# Minibinder interface with a DUF2442 domain-containing protein

The target was a DUF2442 domain-containing protein from a Gammaproteobacteria bacterium.

Target sequence: MDETLIWRQCTDASERPMWCLLERIETSSITCTQGVYVIWHGGDEPETVRVGQAFFQPLAETLEALRGDEEVLAFRANGLFVTWAEVADAHKLDGVERYLGDRLEPLLGRRLAADPIEVNLPWGDE

Starting binder sequence: QSKYDNLEFDFEEEDDGLYATATELNTGLSREIHIEGDRVMDAPDYSPELKSFILEKAREWRNR

Predicted complex (target, then binder):
């Protein structure tokens, strides 16, 4: 494992960790600016919808834009979840995104042509 | 004053549209951006403000 990421979560009413709903995150509370994100839906057969990174703009703006994207929103009936993680070294963003794409096989987007950088997955190595 | 002043653009016209290479000056890292007409293609995670900035730079390049 080349990097260890801290995948961000929300909390439920009992202050227990839960995965954030894309539609409900308060993007203004996201303090890390540079990193990667994973979006998935929670249907009977959950699938990764999209992986990506914050480039040119902070994670907050990146996630805000994704809430308005029609291709992502096509999966909203099943629940859309999101997590994100800071990547302190900008030069690693492409490799991390590439690895996540290889492992999670998102339904949307394209695989980057970068050498993958191995990271921990948000829900472990299932 | 643009909040994207840290970006430098290089454009190349191809058969299937305009391609921008945007380089972030402080890191030297680049992204290729595909533009067809007045649309920034395959960029659902770019804000409308960022897309508008990219298109304005494309228009300036076309008119130079």
């Amino acid at each position: 494992m080349d990097e260890t990421l801290i995948w961000r979560q929300c909390t439920d009413a009992s202050e227990r960790p839960m995965w954030c709903l894309l539609e409900r995150i308060e993007t203004s509370s996201i303090t890390c600016t540079q990193g990667v994100y994973v979006i998935w839906h929670g249907g009977d057969e959950p699938e990764t919808v999209r992986v990506g990174q914050a480039f040119f703009q902070p994670l907050a703006e990146t996630l805000e834009a994704l809430r308005g994207d029609e291709e992502v929103l096509a999966f909203r009936a099943n629940g859309l979840f999101v997590t994100w993680a800071e990547v302190a070294d900008a030069h690693k963003l492409d490799g991390v995104e590439r690895y996540l794409g290889d492992r999670l096989e998102p339904l949307l987007g394209r695989r980057l042509a970068a050498d993958p950088i191995e990271v921990n997955l948000p829900w472990g190595d299932e | 004053q643009s909040k994207y002043d840290n970006l430098e653009f290089d454009f190349e016209e191809e058969d299937d549209g305009l391609y921008a290479t945007a380089t972030e000056l402080n890191t030297g890292l680049s992204r290729e951006i595909h533009i067809e007409g007045d649309r920034v293609m395959d960029a659902p995670d770019y804000s409308p403000e960022l897309k508008s900035f990219i298109l304005e730079k494309a228009r300036e390049w076309r008119n130079r």

All structures and effects on binding were computed, and none was tested by experiment.

## The binder's third strand and loops

Binding to the target under p.Arg31Lys was predicted to improve. On the binder's third strand, Arg31 had formed a salt bridge with target Asp94, hydrogen-bonded to target Gln53 and rested against target Phe55 and Phe56. Lysine, which also carries a positive charge at the end of a long aliphatic stem, kept all of these. Elsewhere, binder Asp45 lost a backbone hydrogen bond to target Gln57, so the contacts did not explain the gain. This mutant became the running best.

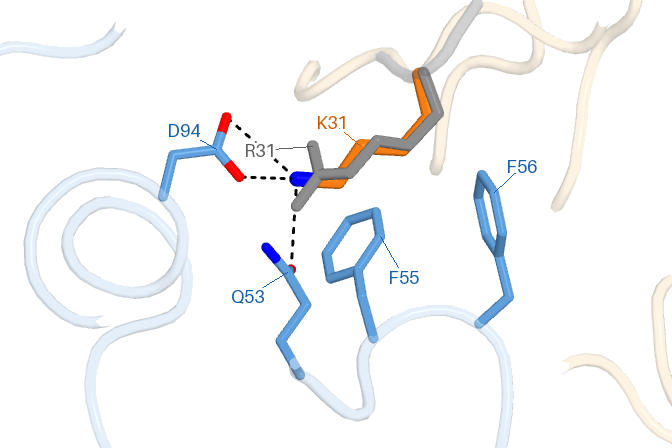
The p.Arg31Lys substitution, with the old side chain in gray, the new one in orange, and target Gln53, Phe55, Phe56 and Asp94 in blue. Dashes in these pictures mark polar contacts in a single prediction; the text follows the consensus of the predictions, so the two can differ.

According to the prediction, the p.Lys3Gln/p.Tyr46Phe mutant bound the target worse than the running best. Both positions lay in binder loops. Neutral Gln3 only grazed target Glu61, with which Lys3 had formed a salt bridge, and the ring at position 46 moved from target Phe56 to Phe55. Binder Leu29 also lost contact with target Phe55, and binder Lys31 lost its hydrogen bond to target Gln53. Neither substitution could be blamed alone, and both were dropped.

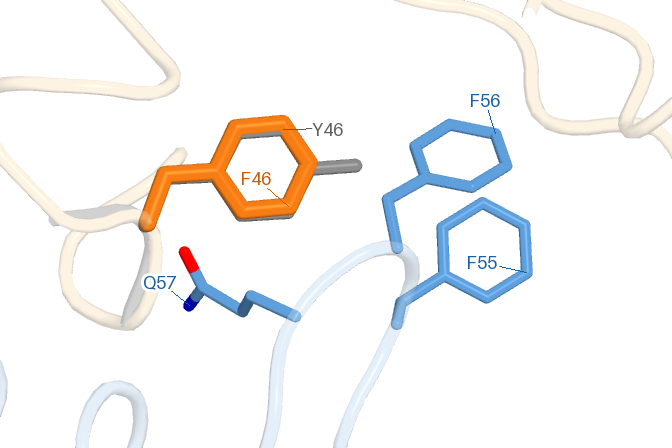
The p.Tyr46Phe substitution beside target Phe55, Phe56 and Gln57.

Benchmarked against the running best, p.Leu29Ser/p.Pro44Tyr ranked far lower for predicted binding. On the third strand, Ser29 still touched target Phe55, Ala90 and His91, as leucine had. In the loop, Pro44 had lain against target Arg50 and Asp69, whereas Tyr44 hydrogen-bonded to Arg50 and leaned on it and on target Leu66. New contacts elsewhere did not rescue the mutant. Less nonpolar surface at position 29 or the loss of proline's rigidity could have been responsible, but the two effects were not separated.

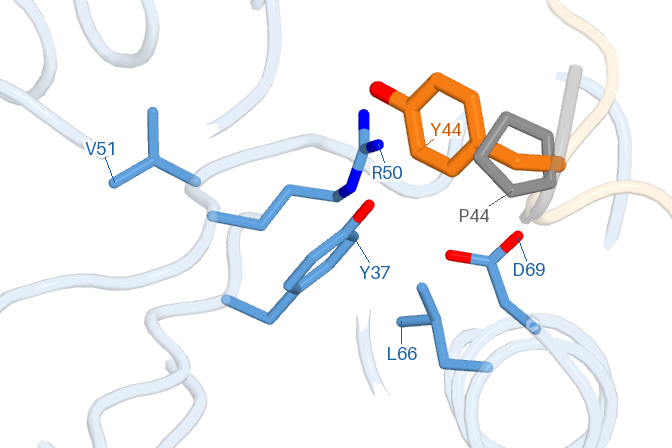
The p.Pro44Tyr substitution among target Tyr37, Arg50, Leu66 and Asp69.

The modelled interface after p.Leu29Thr was plausibly less stable than that of the running best. Thr29 stayed against target Phe55 and hydrogen-bonded to target His91, but gave up leucine's packing with Ala90 and His91. Nearby, binder Thr27 picked up contacts with those same target residues. The result suggested that this patch valued a nonpolar side chain above an added hydrogen bond, and Leu29 was retained.

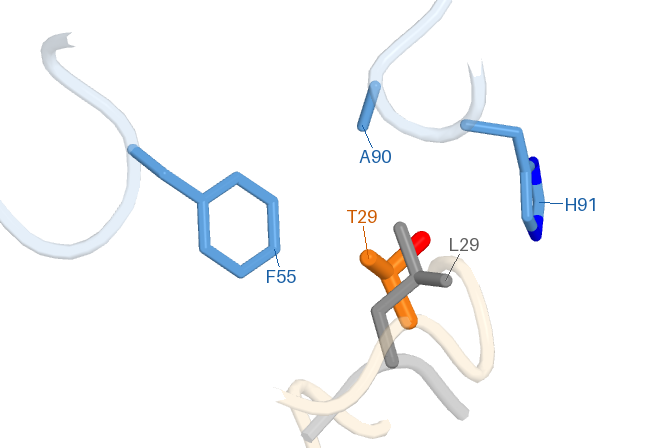
The p.Leu29Thr substitution facing target Phe55, Ala90 and His91.

## The binder's helix and the loop before it

After p.Pro44Thr/p.Asp45Phe, the binder was predicted to hold the target far more loosely than the running best did. Pro44 had sat against target Arg50 and Asp69. Asp45 had formed a salt bridge with target Arg50 and a hydrogen bond with target Tyr37, while touching Tyr37, Thr62 and Leu66. The mutant could not be placed reliably on the target, so its contacts were unknown. Replacing an acid with a bulky ring while loosening the backbone next door may have disrupted the loop's fit, and the pair was discarded.

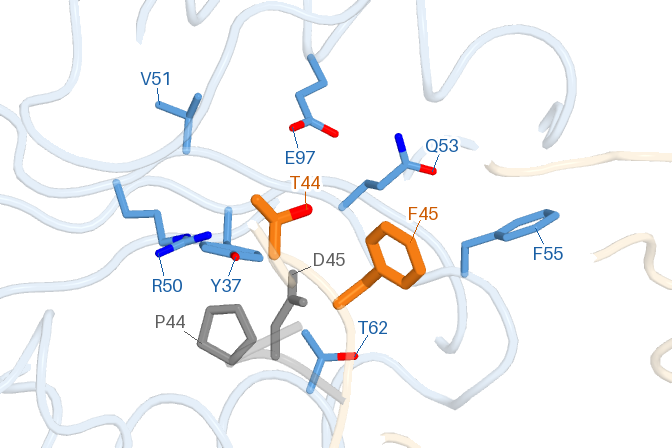
The p.Pro44Thr/p.Asp45Phe substitutions with target residues including Tyr37, Arg50, Gln53 and Thr62.

For p.Leu50Ala, the computed verdict was destabilizing for binding. Alanine at this helix position still reached target Phe56 and Gln57, but the surrounding packing thinned. Binder Ala22 and Lys31 lost target Phe56, and binder Leu29 lost target Phe55, although binder Tyr4 gained contact with Phe56. Leucine's bulk probably helped organize the binder around these rings, and it stayed in the running best.

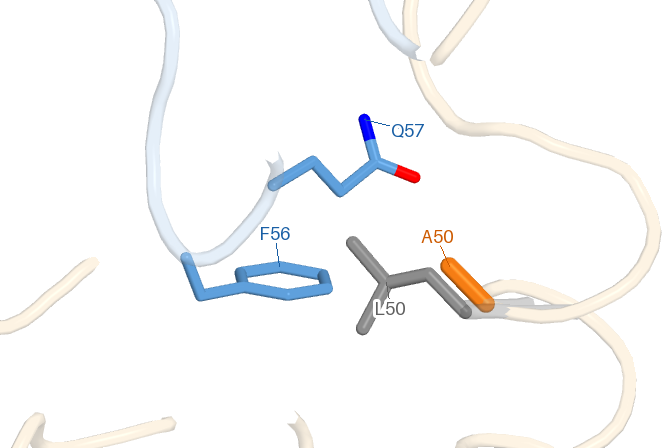
The p.Leu50Ala substitution next to target Phe56 and Gln57.

Predicted binding under p.Asp45Glu was improved over the running best. The longer acid kept the loop's hydrogen bond to target Tyr37 and its packing with target Tyr37, Thr62 and Leu66. In this model it lacked the salt bridge to target Arg50, but it hydrogen-bonded to the backbone of target Gln53 and regained the backbone hydrogen bond to target Gln57. Binder Glu24 also met target Phe56, and binder Thr27 made a backbone hydrogen bond to target His91. The extra methylene plausibly gave the same charge a more suitable reach. Glu45 was carried forward with Lys31.

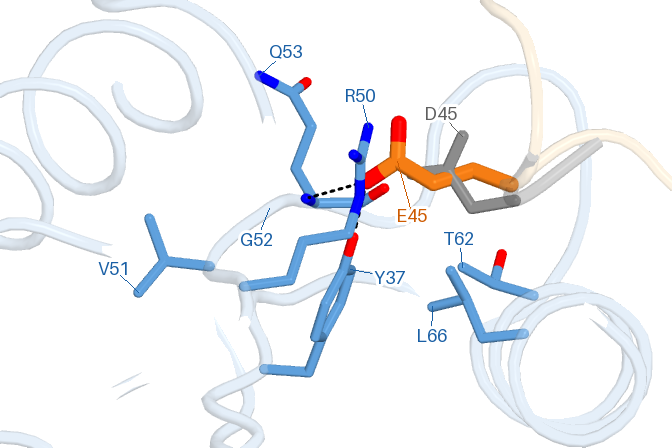
The p.Asp45Glu substitution among target Tyr37, Arg50, Gln53, Thr62 and Leu66.

## Around target Phe55, Phe56 and His91

The prediction had the p.Thr27Ile mutant binding worse than the running best. This loop position exchanged its backbone hydrogen bond to target His91 for nonpolar contact with target Phe55 and Ala90. Farther away, binder Glu45 lost its backbone hydrogen bond to target Gln57 and its contact with target Thr62. The added hydrophobic surface apparently did not repay these changes, and Thr27 was kept.

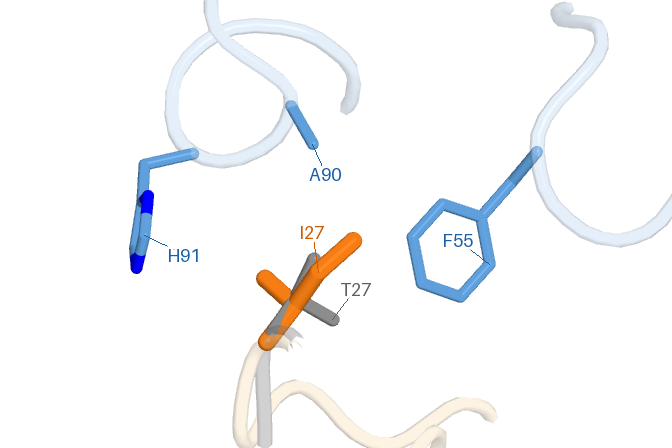
The p.Thr27Ile substitution near target Phe55, Ala90 and His91.

Set against the running best, p.Leu29Ile ranked about equally for predicted binding. Isoleucine covered target Phe55, Ala90 and His91 as leucine had, consistent with a patch that accepted different aliphatic shapes. Binder Glu45 gained a salt bridge with target Arg50, while the backbone hydrogen bonds of binder Thr27 and Glu45 and the contact of binder Glu24 with target Phe56 were lost. The running best did not change.

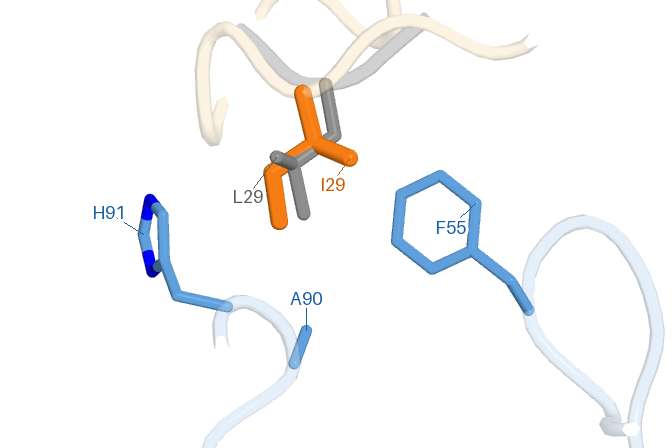
The p.Leu29Ile substitution with target Phe55, Ala90 and His91.

After p.Leu50Ile, the computed interface was plausibly less stable. Ile50 touched target Phe56 and Gln57 just as leucine had, and binder Glu45 gained a salt bridge with target Arg50, so the contacts offered no explanation. Isoleucine branches close to the backbone and generally suits a helix less well than leucine, which may have mattered here. The substitution was not adopted.

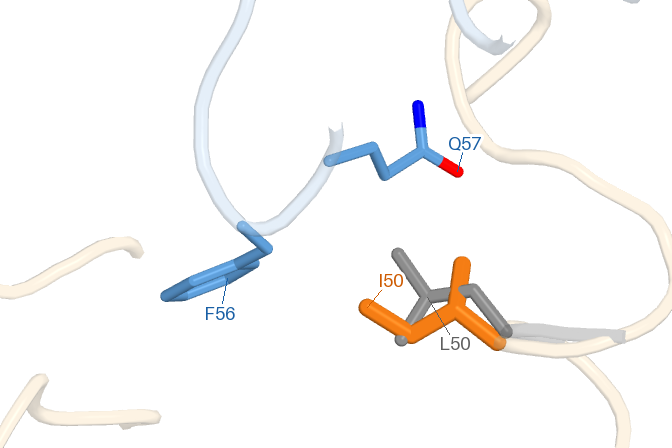
The p.Leu50Ile substitution beside target Phe56 and Gln57.

With p.Glu24Ala, the binder was expected to hold the target about as tightly as the running best did. Glu24, on the second strand, had rested on target Phe56, whereas alanine only brushed target Phe55. Binder Ile33 came into contact with Phe56, and binder Thr27 and Glu45 lost their backbone hydrogen bonds to the target. The Glu24 side chain seemed to contribute little, but with no gain from removing it, it remained.

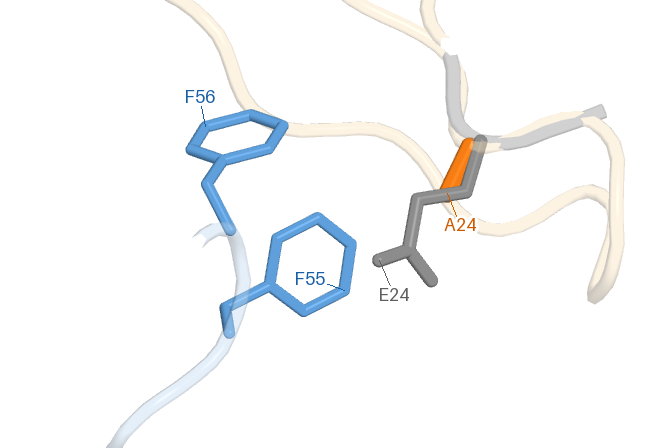
The p.Glu24Ala substitution near target Phe55 and Phe56.

The modelled verdict on p.Tyr46Gln was destabilizing for binding. Glutamine preserved this loop position's contact with target Phe56. However, binder Leu7 and Glu24 lost touch with that ring, while binder Ile33 gained it and binder Thr27 met target Ala90. These shifts gave no clear cause. Tyrosine may have supported the local packing better than a flexible amide could, and it was retained.

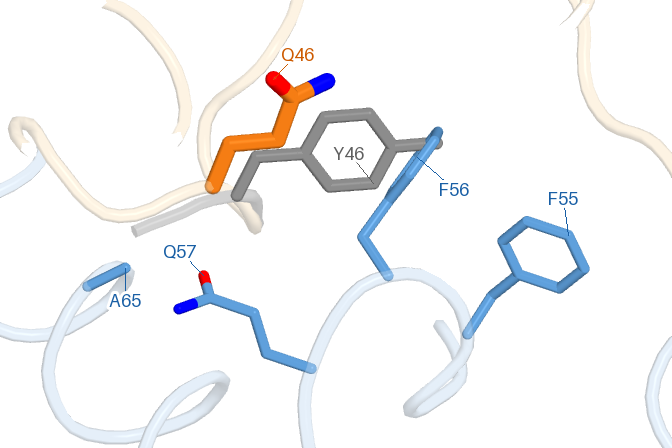
The p.Tyr46Gln substitution with target Phe55, Phe56, Gln57 and Ala65.

Under p.Leu7Ala/p.Leu29Val, binding was computed to be better than that of the running best. On the first strand, Ala7 kept only a trace of leucine's contact with target Phe56, while Val29 still covered target Phe55, Ala90 and His91. Binder Lys3 left its salt bridge with target Glu61 to hydrogen-bond with target Gln34 and lie across Phe55 and Phe56. Binder Glu24 and Tyr46 no longer packed against Phe56. The smaller side chains may have made room for the binder's N-terminal loop, although neither could be credited alone. Both entered the running best.

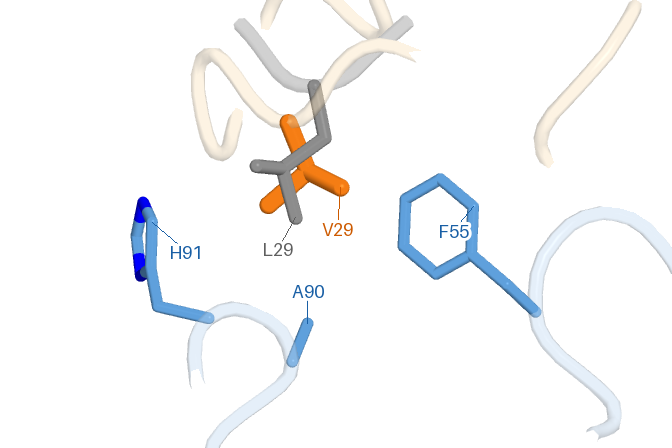
The p.Leu29Val substitution facing target Phe55, Ala90 and His91.

## Around target Asp94 and Asp69

According to the prediction, the p.Lys31Asn mutant bound far worse than the running best. From the third strand, Lys31 had run along target Phe55 and Phe56, with a hydrogen bond to target Gln53 and a salt bridge to target Asp94. No trustworthy bound arrangement emerged for the mutant. Asparagine is short and uncharged, so it probably could replace neither the stem's packing nor the ion pair. Lys31 stayed.

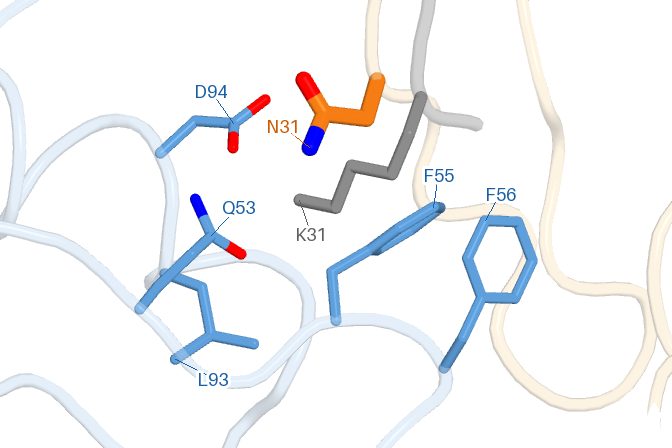
The p.Lys31Asn substitution among target Gln53, Phe55, Phe56, Leu93 and Asp94.

Compared with the running best, p.Ser2Val/p.Lys31Arg ranked lower for predicted binding. Position 2, in the N-terminal loop, only skimmed the target as either serine or valine. Arg31 kept the links to target Gln53, Phe56 and Asp94 but lost Phe55. Binder Glu45 parted from target Tyr37, while the backbones of binder Tyr4 and target Phe56 formed a hydrogen bond. The outcome agreed with the earlier preference for lysine, though a contribution from Val2 could not be excluded. Neither substitution was kept.

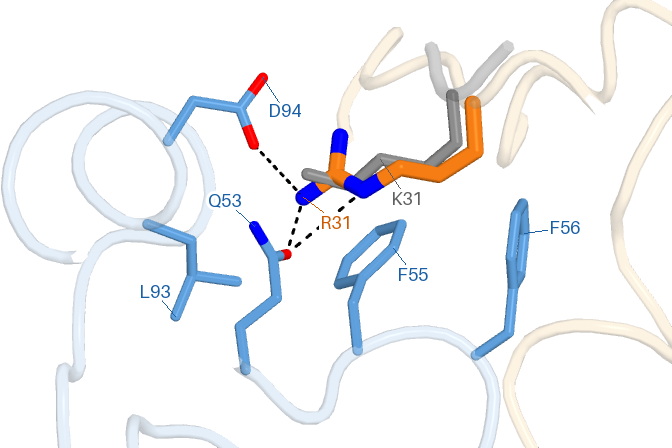
The p.Lys31Arg substitution with target Gln53, Phe55, Phe56, Leu93 and Asp94.

The interface after p.Pro44Lys was predicted to be far less stable than that of the running best. Pro44 had nestled against target Arg50, Leu66 and Asp69, and lysine replaced that packing with a salt bridge to Asp69. Binder Lys3 also returned to target Glu61, leaving target Gln34 and its packing with Phe55 and Phe56. The new ion pairs apparently could not make up for proline's compact shape and backbone restraint, and the mutant was set aside.

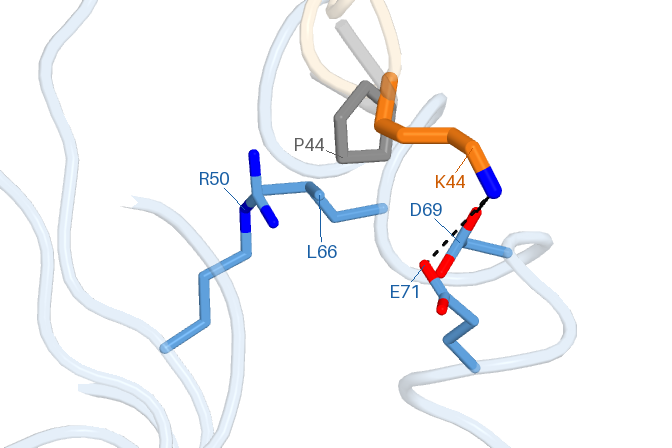
The p.Pro44Lys substitution beside target Arg50, Leu66, Asp69 and Glu71.

## The whole interface

The best design overall carried p.Leu7Ala/p.Leu29Val/p.Arg31Lys/p.Asp45Glu. It ranked far above the starting binder for predicted binding, and its interface was modelled with confidence.

Final binder sequence: QSKYDNAEFDFEEEDDGLYATATELNTGVSKEIHIEGDRVMDAPEYSPELKSFILEKAREWRNR

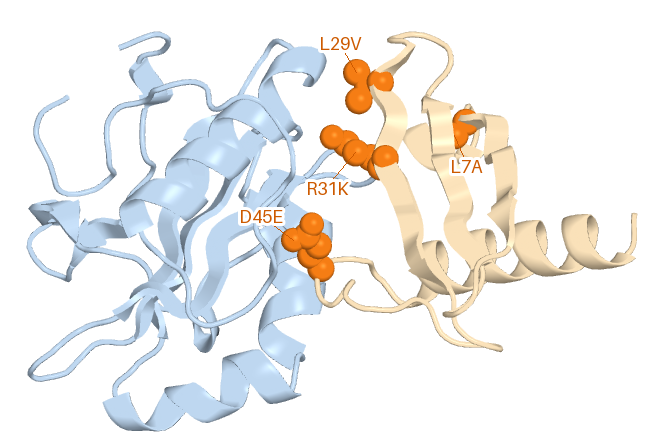
The final complex, with the target in pale blue, the binder in pale orange and the side chains that differ from the start as orange spheres.

The predictions favored a binder that surrounded target Phe55 and Phe56 with nonpolar surface and supplied charged partners for the nearby polar sites. At binder position 31, they preferred lysine, whose stem lay on both rings while its charge met target Asp94. At position 29, they favored an aliphatic side chain against target Phe55, Ala90 and His91: leucine and isoleucine were comparable, and valine did better when paired with Ala7. In the loop before the helix, they favored proline at 44 and an acid at 45, preferably glutamate, facing target Tyr37 and Arg50. Binder Leu50, Thr27 and Tyr46 each fared better than the replacements tried.

The predictions disfavored a short neutral residue at binder position 31, polar residues at 29, and a smaller or beta-branched residue at 50. Every mutant that replaced Pro44 fell far behind, although only lysine was tried alone. An added hydrogen bond or salt bridge was no assurance of better predicted binding, especially where it came at the cost of existing packing.